# Reading a nanobody's interface with YajA, round by round

Our target was the YajA protein from Enterobacterales.

Target sequence: MKNDNVFEINLTPENIKRLRIAAGLTLKECANIFGISLRGWQKKEESNTVNSRGITKGEYLYLLLLSREHPEFILKKRDNTEK

Starting nanobody, numbered sequentially along the chain: EVQLLESGGGLVQPGGSLRLSCAASGFVFLYSAMSWVRQAPGKGPEWVSGINWNGARTYYADSVQGRFTISRDNSKNTLYLQMNSLRAEDTAVYYCARNKGGGVRAGRYFNEIVSRGQGTLVTVSS

Backbone model:
Amino acid sequence: MKNDNVFEINLTPENIKRLRIAAGLTLKECANIFGISLRGWQKKEESNTVNSRGITKGEYLYLLLLSREHPEFILKKRDNTEK
Amino acid sequence: EVQLLESGGGLVQPGGSLRLSCAASGFVFLYSAMSWVRQAPGKGPEWVSGINWNGARTYYADSVQGRFTISRDNSKNTLYLQMNSLRAEDTAVYYCARNKGGGVRAGRYFNEIVSRGQGTLVTVSS
């Protein structure tokens, strides 16, 4: 494994959509996980946003964990990690 | 429904080559990282190689490094494993596997497998 000391942040709506689908999440599931409305999440995946508020860095980093693309950490379910 | 169909296995002499293919459907292939996993008779599964969603990063188990090459053609929803310099210890059933997420790293524990095919048998024998 190469140590990637610098990871590239890509907050484009297209990449956010890709990460969600890679994580196996519907739009509704993603909205529920991040504690926002379905429409609020949908706007993060649309290329024409109404204001400067998009996905937060914390949300993005958690989405990277969910999609297995975080540079430093992975998520493991406790129920399946001991077998 | 997710389907992964391996092909290209067979009997080959030591030092020979084979190219495995895996046709994928039922999920967004472009967004998924993919792996090859093999299982030799009487042994547990062994992760062989992985490739991230866009093909930019590949990883290999130490046992196959330098001999095997993983690749993908996202336009054809197809995963490949080119196996060169084959050895008797490479004999196994080879499985195409869909990873959870779009990223890969070396080692079985990072690459969580959420689907796999029925496998294709590779036998390396003189």

Every structure and binding outcome here was computed, and none was measured in an experiment.

## Round 1: F110N

What the F110N variant did to predicted binding, relative to the starting design, was essentially nothing. The start had no reliable placement on YajA, so there were no old contacts to compare. In the variant, the new asparagine in the binder's CDR3 loop only grazed target I74. The start remained the running best.

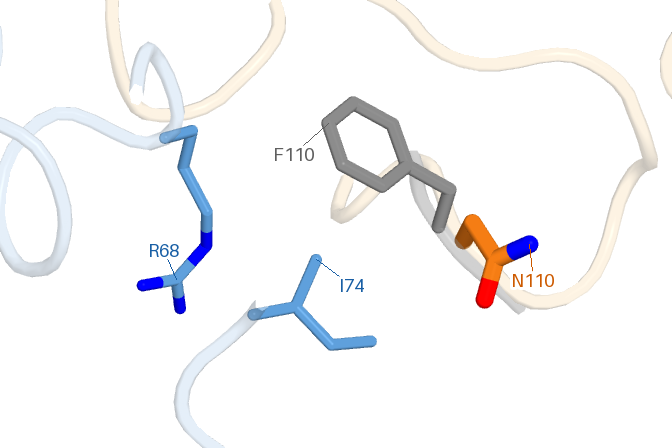
F110N is shown near target R68 and I74, with the old side chain gray, the new one orange and target residues blue. Here and below, any dashes link polar atoms that lie close in one sampled model; the discussion ignores those that don't recur across predictions.

## Round 2: K100D and R105I

What happened to predicted binding with K100D and R105I was that it went down. These substitutions took two positive charges out of CDR3 and added a negative one. Neither version could be placed with confidence, so contacts offered no explanation, and the pair was dropped.

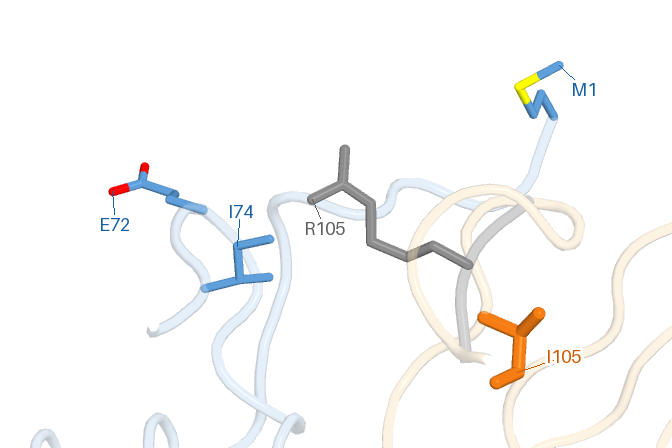
R105I is shown with target M1, E72 and I74.

## Round 3: Y109T and E112S

The model said Y109T with E112S weakened the interface. CDR3 traded an aromatic ring and an acid for small hydroxyl side chains. Again the binding geometry was uncertain before and after, leaving the cause open, and the start stayed in place.

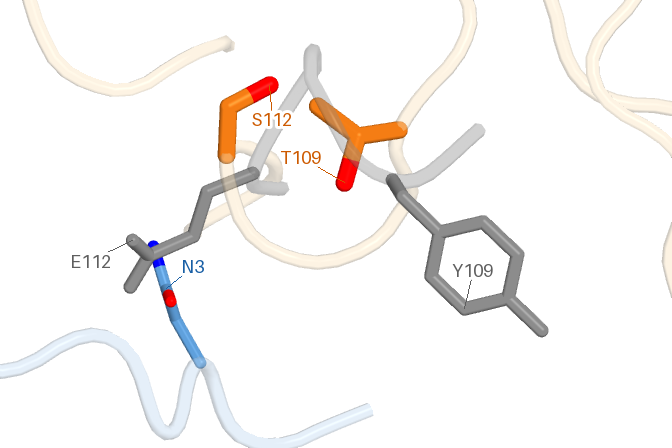
Y109T and E112S appear with target N3, the old binder laid onto the new pose.

## Round 4: L30S

The L30S variant, modelled with the target, was seemingly a stronger binder. The nanobody now took up a definite pose, yet the new serine in CDR1 made no consistent contact with YajA. Perhaps removing the leucine changed how the loop sat, but the contacts did not tell us. L30S became the running best.

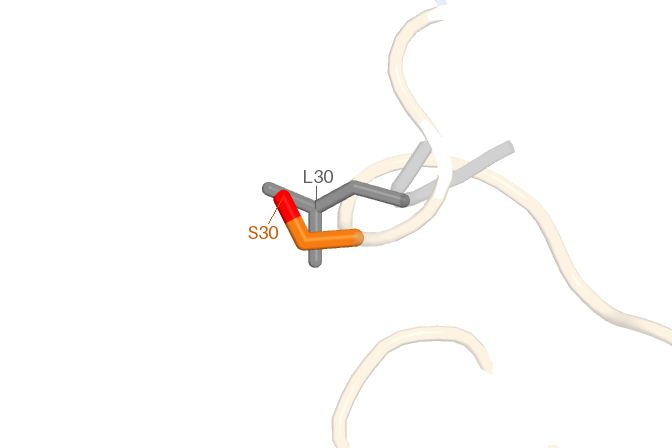
L30S is shown with no target residue close enough to draw.

## Round 5: R57S

What R57S did to predicted binding was reduce it sharply. Binder R57, in CDR2, had formed a salt bridge with target D4, and with serine there the pose became uncertain. Serine has neither arginine's reach nor its charge, so that bridge may have steadied this particular design. The arginine stayed.

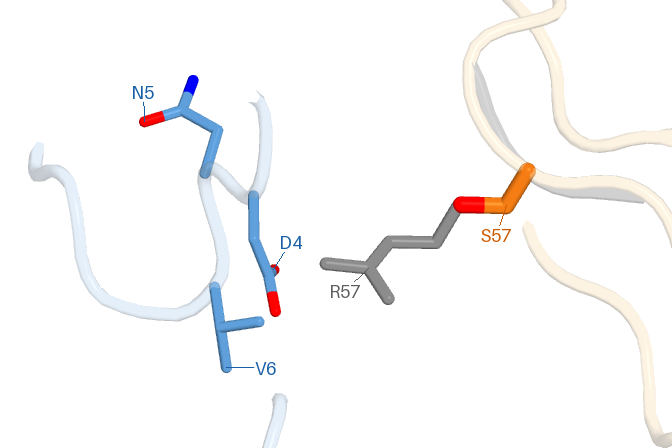
R57S is laid onto the earlier design's pose beside target D4, N5 and V6.

## Round 6: G101E

With G101E, predicted binding went down steeply. In CDR3, G101 had made a backbone-to-backbone hydrogen bond with A22, in a target helix, whereas the variant had no dependable placement. Such bonds bring two main chains close together, which probably left little room for a side chain. The glycine was kept.

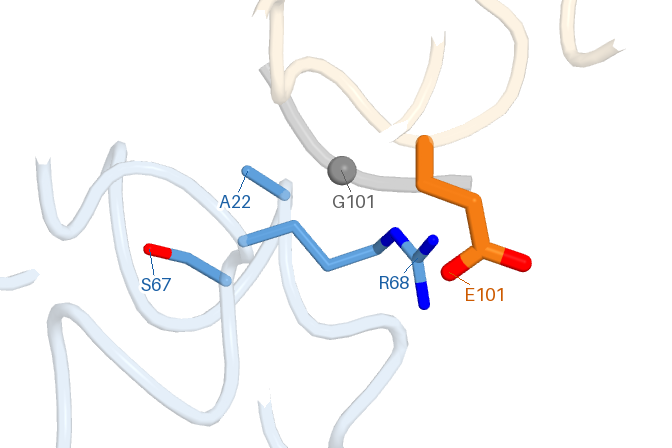
G101E is shown with target A22, S67 and R68.

## Round 7: W53N and R105M

The model said W53N with R105M greatly weakened the interface. W53 in CDR2 had rested against target R18, while R105 in CDR3 had only brushed target H70, P71 and E72. Afterwards, no clear pose emerged. A broad aromatic face suits an arginine, making the lost tryptophan a plausible cause, but the two effects could not be separated. Neither substitution went forward.

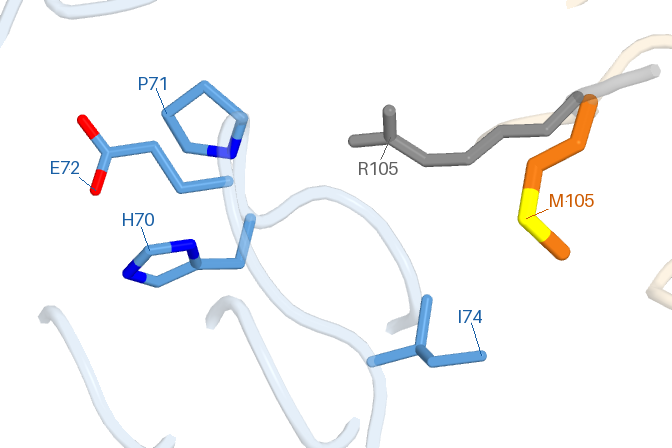
R105M is laid onto the earlier design's pose near target H70, P71, E72 and I74.

## Round 8: Y31W and K100W

The variant with Y31W and K100W, modelled in complex, was seemingly a much weaker binder. Y31 in CDR1 had lain against target R18 and I21, and K100 in CDR3 had lightly touched target A22, A23 and R68. With two tryptophans, the nanobody could no longer be placed reliably. Either ring may have been too bulky, and the running best still carried only L30S.

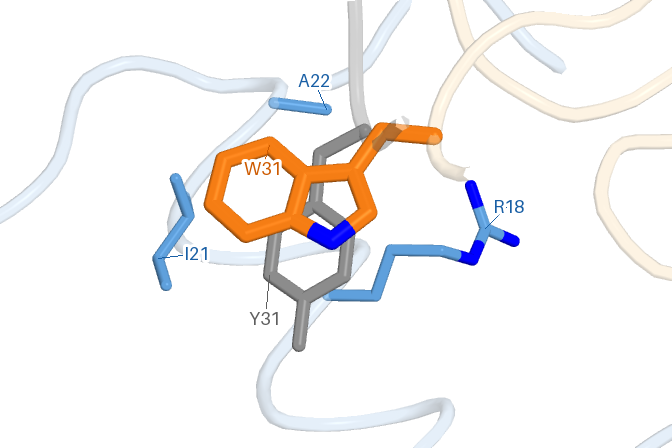
Y31W is shown with target R18, I21 and A22.

## Round 9: S32F

What S32F did to predicted binding was improve it greatly. This CDR1 serine had made no lasting contact, but phenylalanine settled against target I21 and A22. Covering that nonpolar patch of helix with a hydrophobic ring was the likely benefit.

Notice that the salt bridge from binder R57 to target D4 disappeared, so a favorable prediction did not require it. S32F joined L30S in the running best.

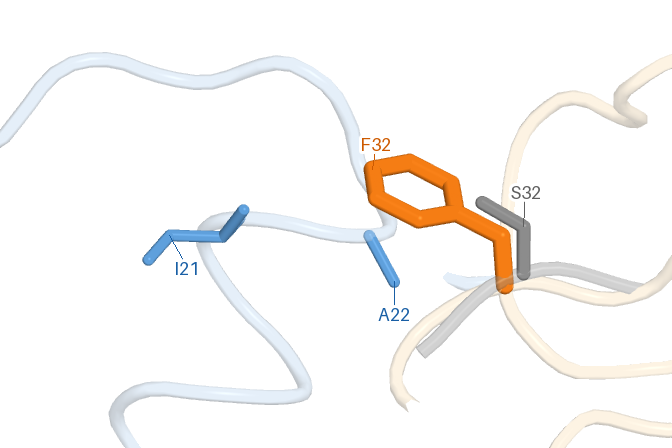
S32F is shown with target I21 and A22.

## Round 10: V28P and R105S

What happened to predicted binding with V28P and R105S was that it went up. In CDR1, proline just reached target I21, where valine had had no regular partner. Position 105 in CDR3 held no stable contact before or after. Proline may have stiffened its loop, but these sparse contacts explained little, and neither substitution could claim the gain alone. Both entered the running best.

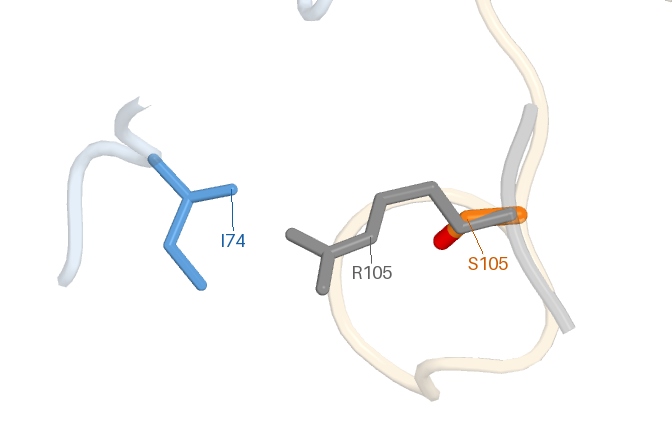
R105S is shown with target I74.

## Round 11: Y109D

The model said Y109D weakened the interface. This CDR3 tyrosine had nestled against target loop residues R68, I74 and L75. Its backbone had hydrogen-bonded to target R68, and its side chain to the backbone of target L75.

Aspartate kept none of this, and a hydrogen bond from the backbone of binder G102 to target S67 also went. You might expect an acid to suit a nearby arginine, but the ring's reach and surface apparently mattered more. Tyrosine stayed.

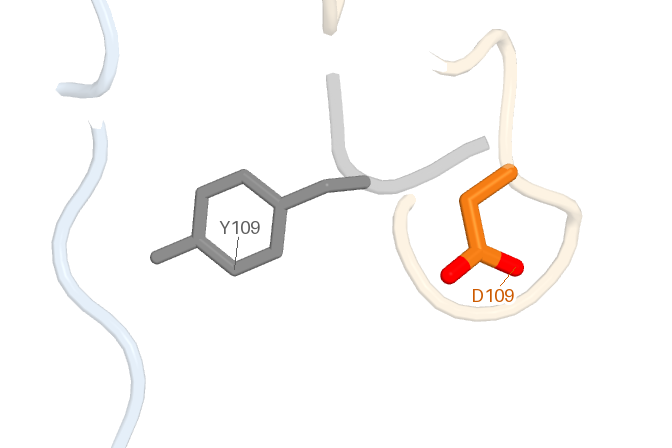
Y109D is shown with the old binder laid onto the new pose and no target residue near enough to draw.

## Round 12: K100Y and Y109V

Modelled with the target, the variant carrying K100Y and Y109V seemed a far weaker binder. Binder K100 had leaned on target R68 despite their shared positive charge, and binder Y109 had supplied the network we just saw. The variant found no convincing pose. Any relief from charge repulsion may have been outweighed by losing the ring at 109, although either change could have done harm. Both were discarded.

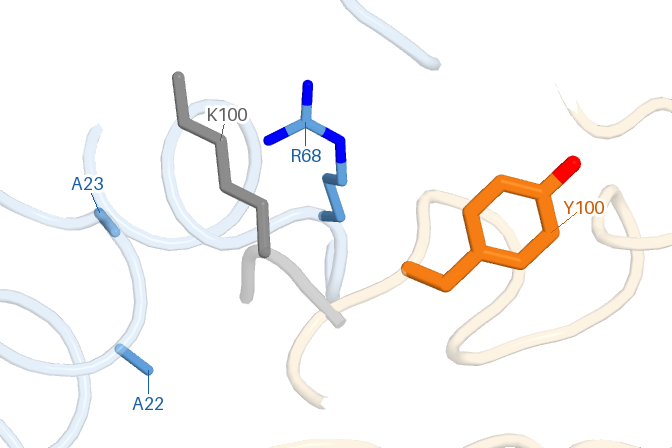
K100Y is laid onto the earlier design's pose beside target A22, A23 and R68.

## Round 13: F110N

What F110N did to predicted binding, now relative to the updated running best, was essentially nothing. The CDR3 phenylalanine had pressed against target R68 and I74, and asparagine merely skimmed them. That packing apparently contributed little, a reminder that a visible contact can be dispensable. The running best was unchanged.

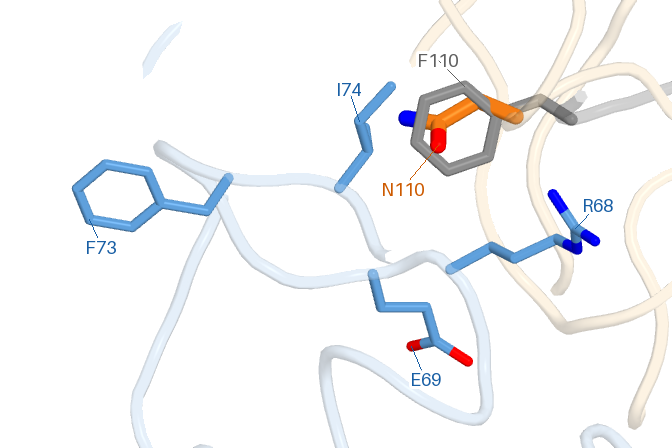
F110N is shown with target R68, E69, F73 and I74.

## Round 14: G102A

With G102A, predicted binding went down a long way. This CDR3 glycine had used its backbone to hydrogen-bond with the main chain of target S67, with further bonds to target S67 and E69. Alanine kept the main-chain bond but lost the others, simply resting against target E69.

Elsewhere, binder W53 gained packing against target E69, while binder Y31 lost its backbone hydrogen bond to target R18. One methyl group was apparently enough to shift the fit across several loops. Glycine stayed.

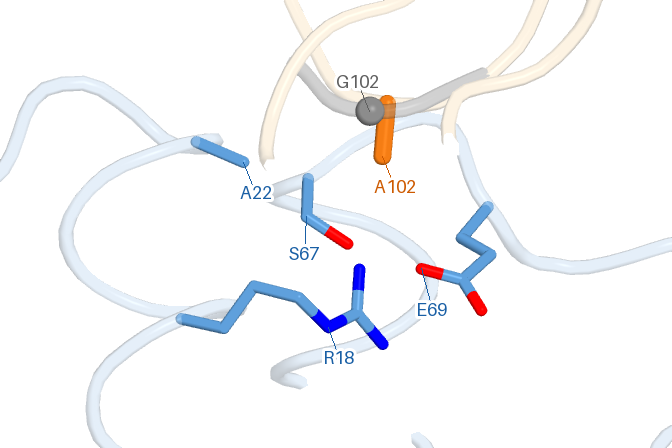
G102A is shown with target R18, A22, S67 and E69.

## Round 15: G102E and G103T

The model said G102E with G103T severely weakened the interface. Binder G102 had made those hydrogen bonds, while its neighbor G103 had only fringed target S67, R68 and E69. The variant's placement was unresolved. Crowding at 102 would fit the alanine result, and an acid near target E69 might add repulsion, but the threonine's share was unknown. Neither was kept.

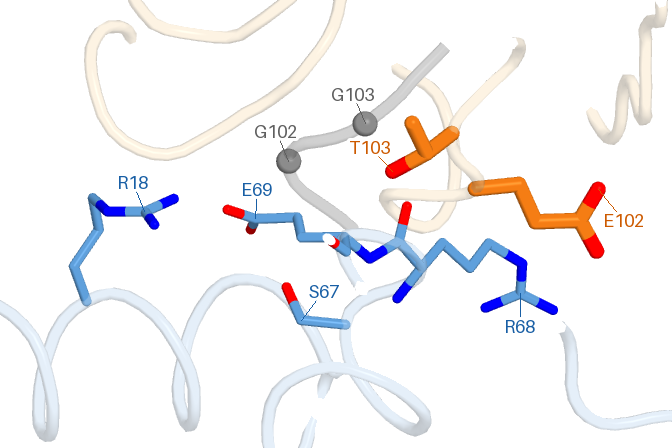
G102E and G103T are laid onto the earlier design's pose near target R18, S67, R68 and E69.

## Round 16: G101V and F110E

The variant with G101V and F110E, as modelled, was seemingly a much weaker binder. Binder G101 had bonded to the backbone of target A22, and binder F110 had sat against target R68 and I74. No trustworthy pose remained. Since position 110 had tolerated asparagine and 101 had not tolerated glutamate, suspicion fell on the lost glycine, though F110E was never tried alone. The pair was set aside.

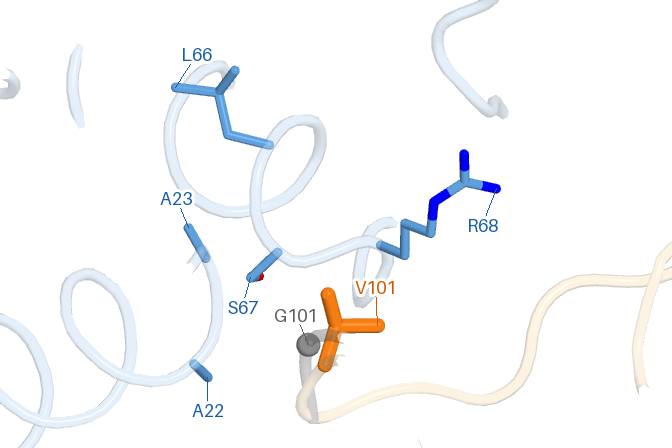
G101V is shown with target A22, A23, L66, S67 and R68.

## Round 17: F110Y

What F110Y did to predicted binding was leave it about the same. Tyrosine preserved this CDR3 position's packing against target R68 and I74 and added hydrogen bonds to the backbones of target H70 and F73. Those bonds may only have repaid the cost of taking polar groups out of water. Phenylalanine stayed.

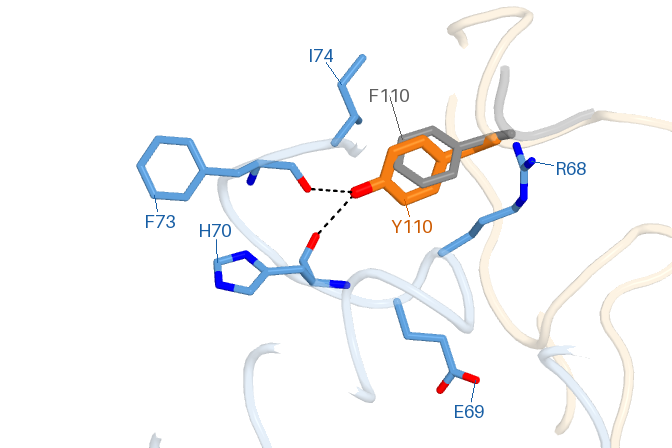
F110Y is shown with target R68, E69, H70, F73 and I74.

## What YajA wanted from a binder

The best design overall carried V28P, L30S, S32F and R105S. It ranked far above the start in predicted binding, and its interface was modelled with moderate confidence.

Final sequence: EVQLLESGGGLVQPGGSLRLSCAASGFPFSYFAMSWVRQAPGKGPEWVSGINWNGARTYYADSVQGRFTISRDNSKNTLYLQMNSLRAEDTAVYYCARNKGGGVSAGRYFNEIVSRGQGTLVTVSS

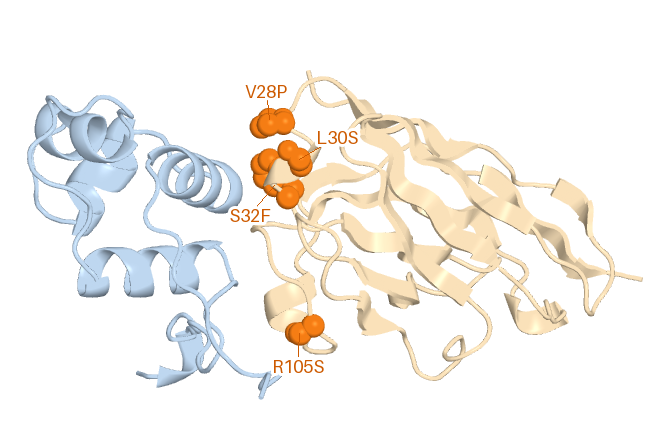
The whole final complex is shown with the target pale blue, the binder pale orange and side chains that differ from the start as orange spheres.

So what did the predictions favor? On the target's helical patch of R18, I21 and A22, they favored aromatic side chains. The clearest evidence was for binder F32. Binder Y31 and W53 also lay there, but were changed only in pairs.

In CDR3, they favored glycine at 101 and 102, where the backbone bonded to target A22, S67 and E69, and tyrosine at 109, against target R68, I74 and L75. Binder K100 touched target R68, and binder E112 formed a salt bridge with it, though neither was tested alone. Binder position 110 was more forgiving, accepting phenylalanine, tyrosine or asparagine about equally.

The changes to avoid, by these predictions, were adding side chains at those two glycines, trading the tyrosine at 109 for a short residue, and putting tryptophans at 31 and 100 together.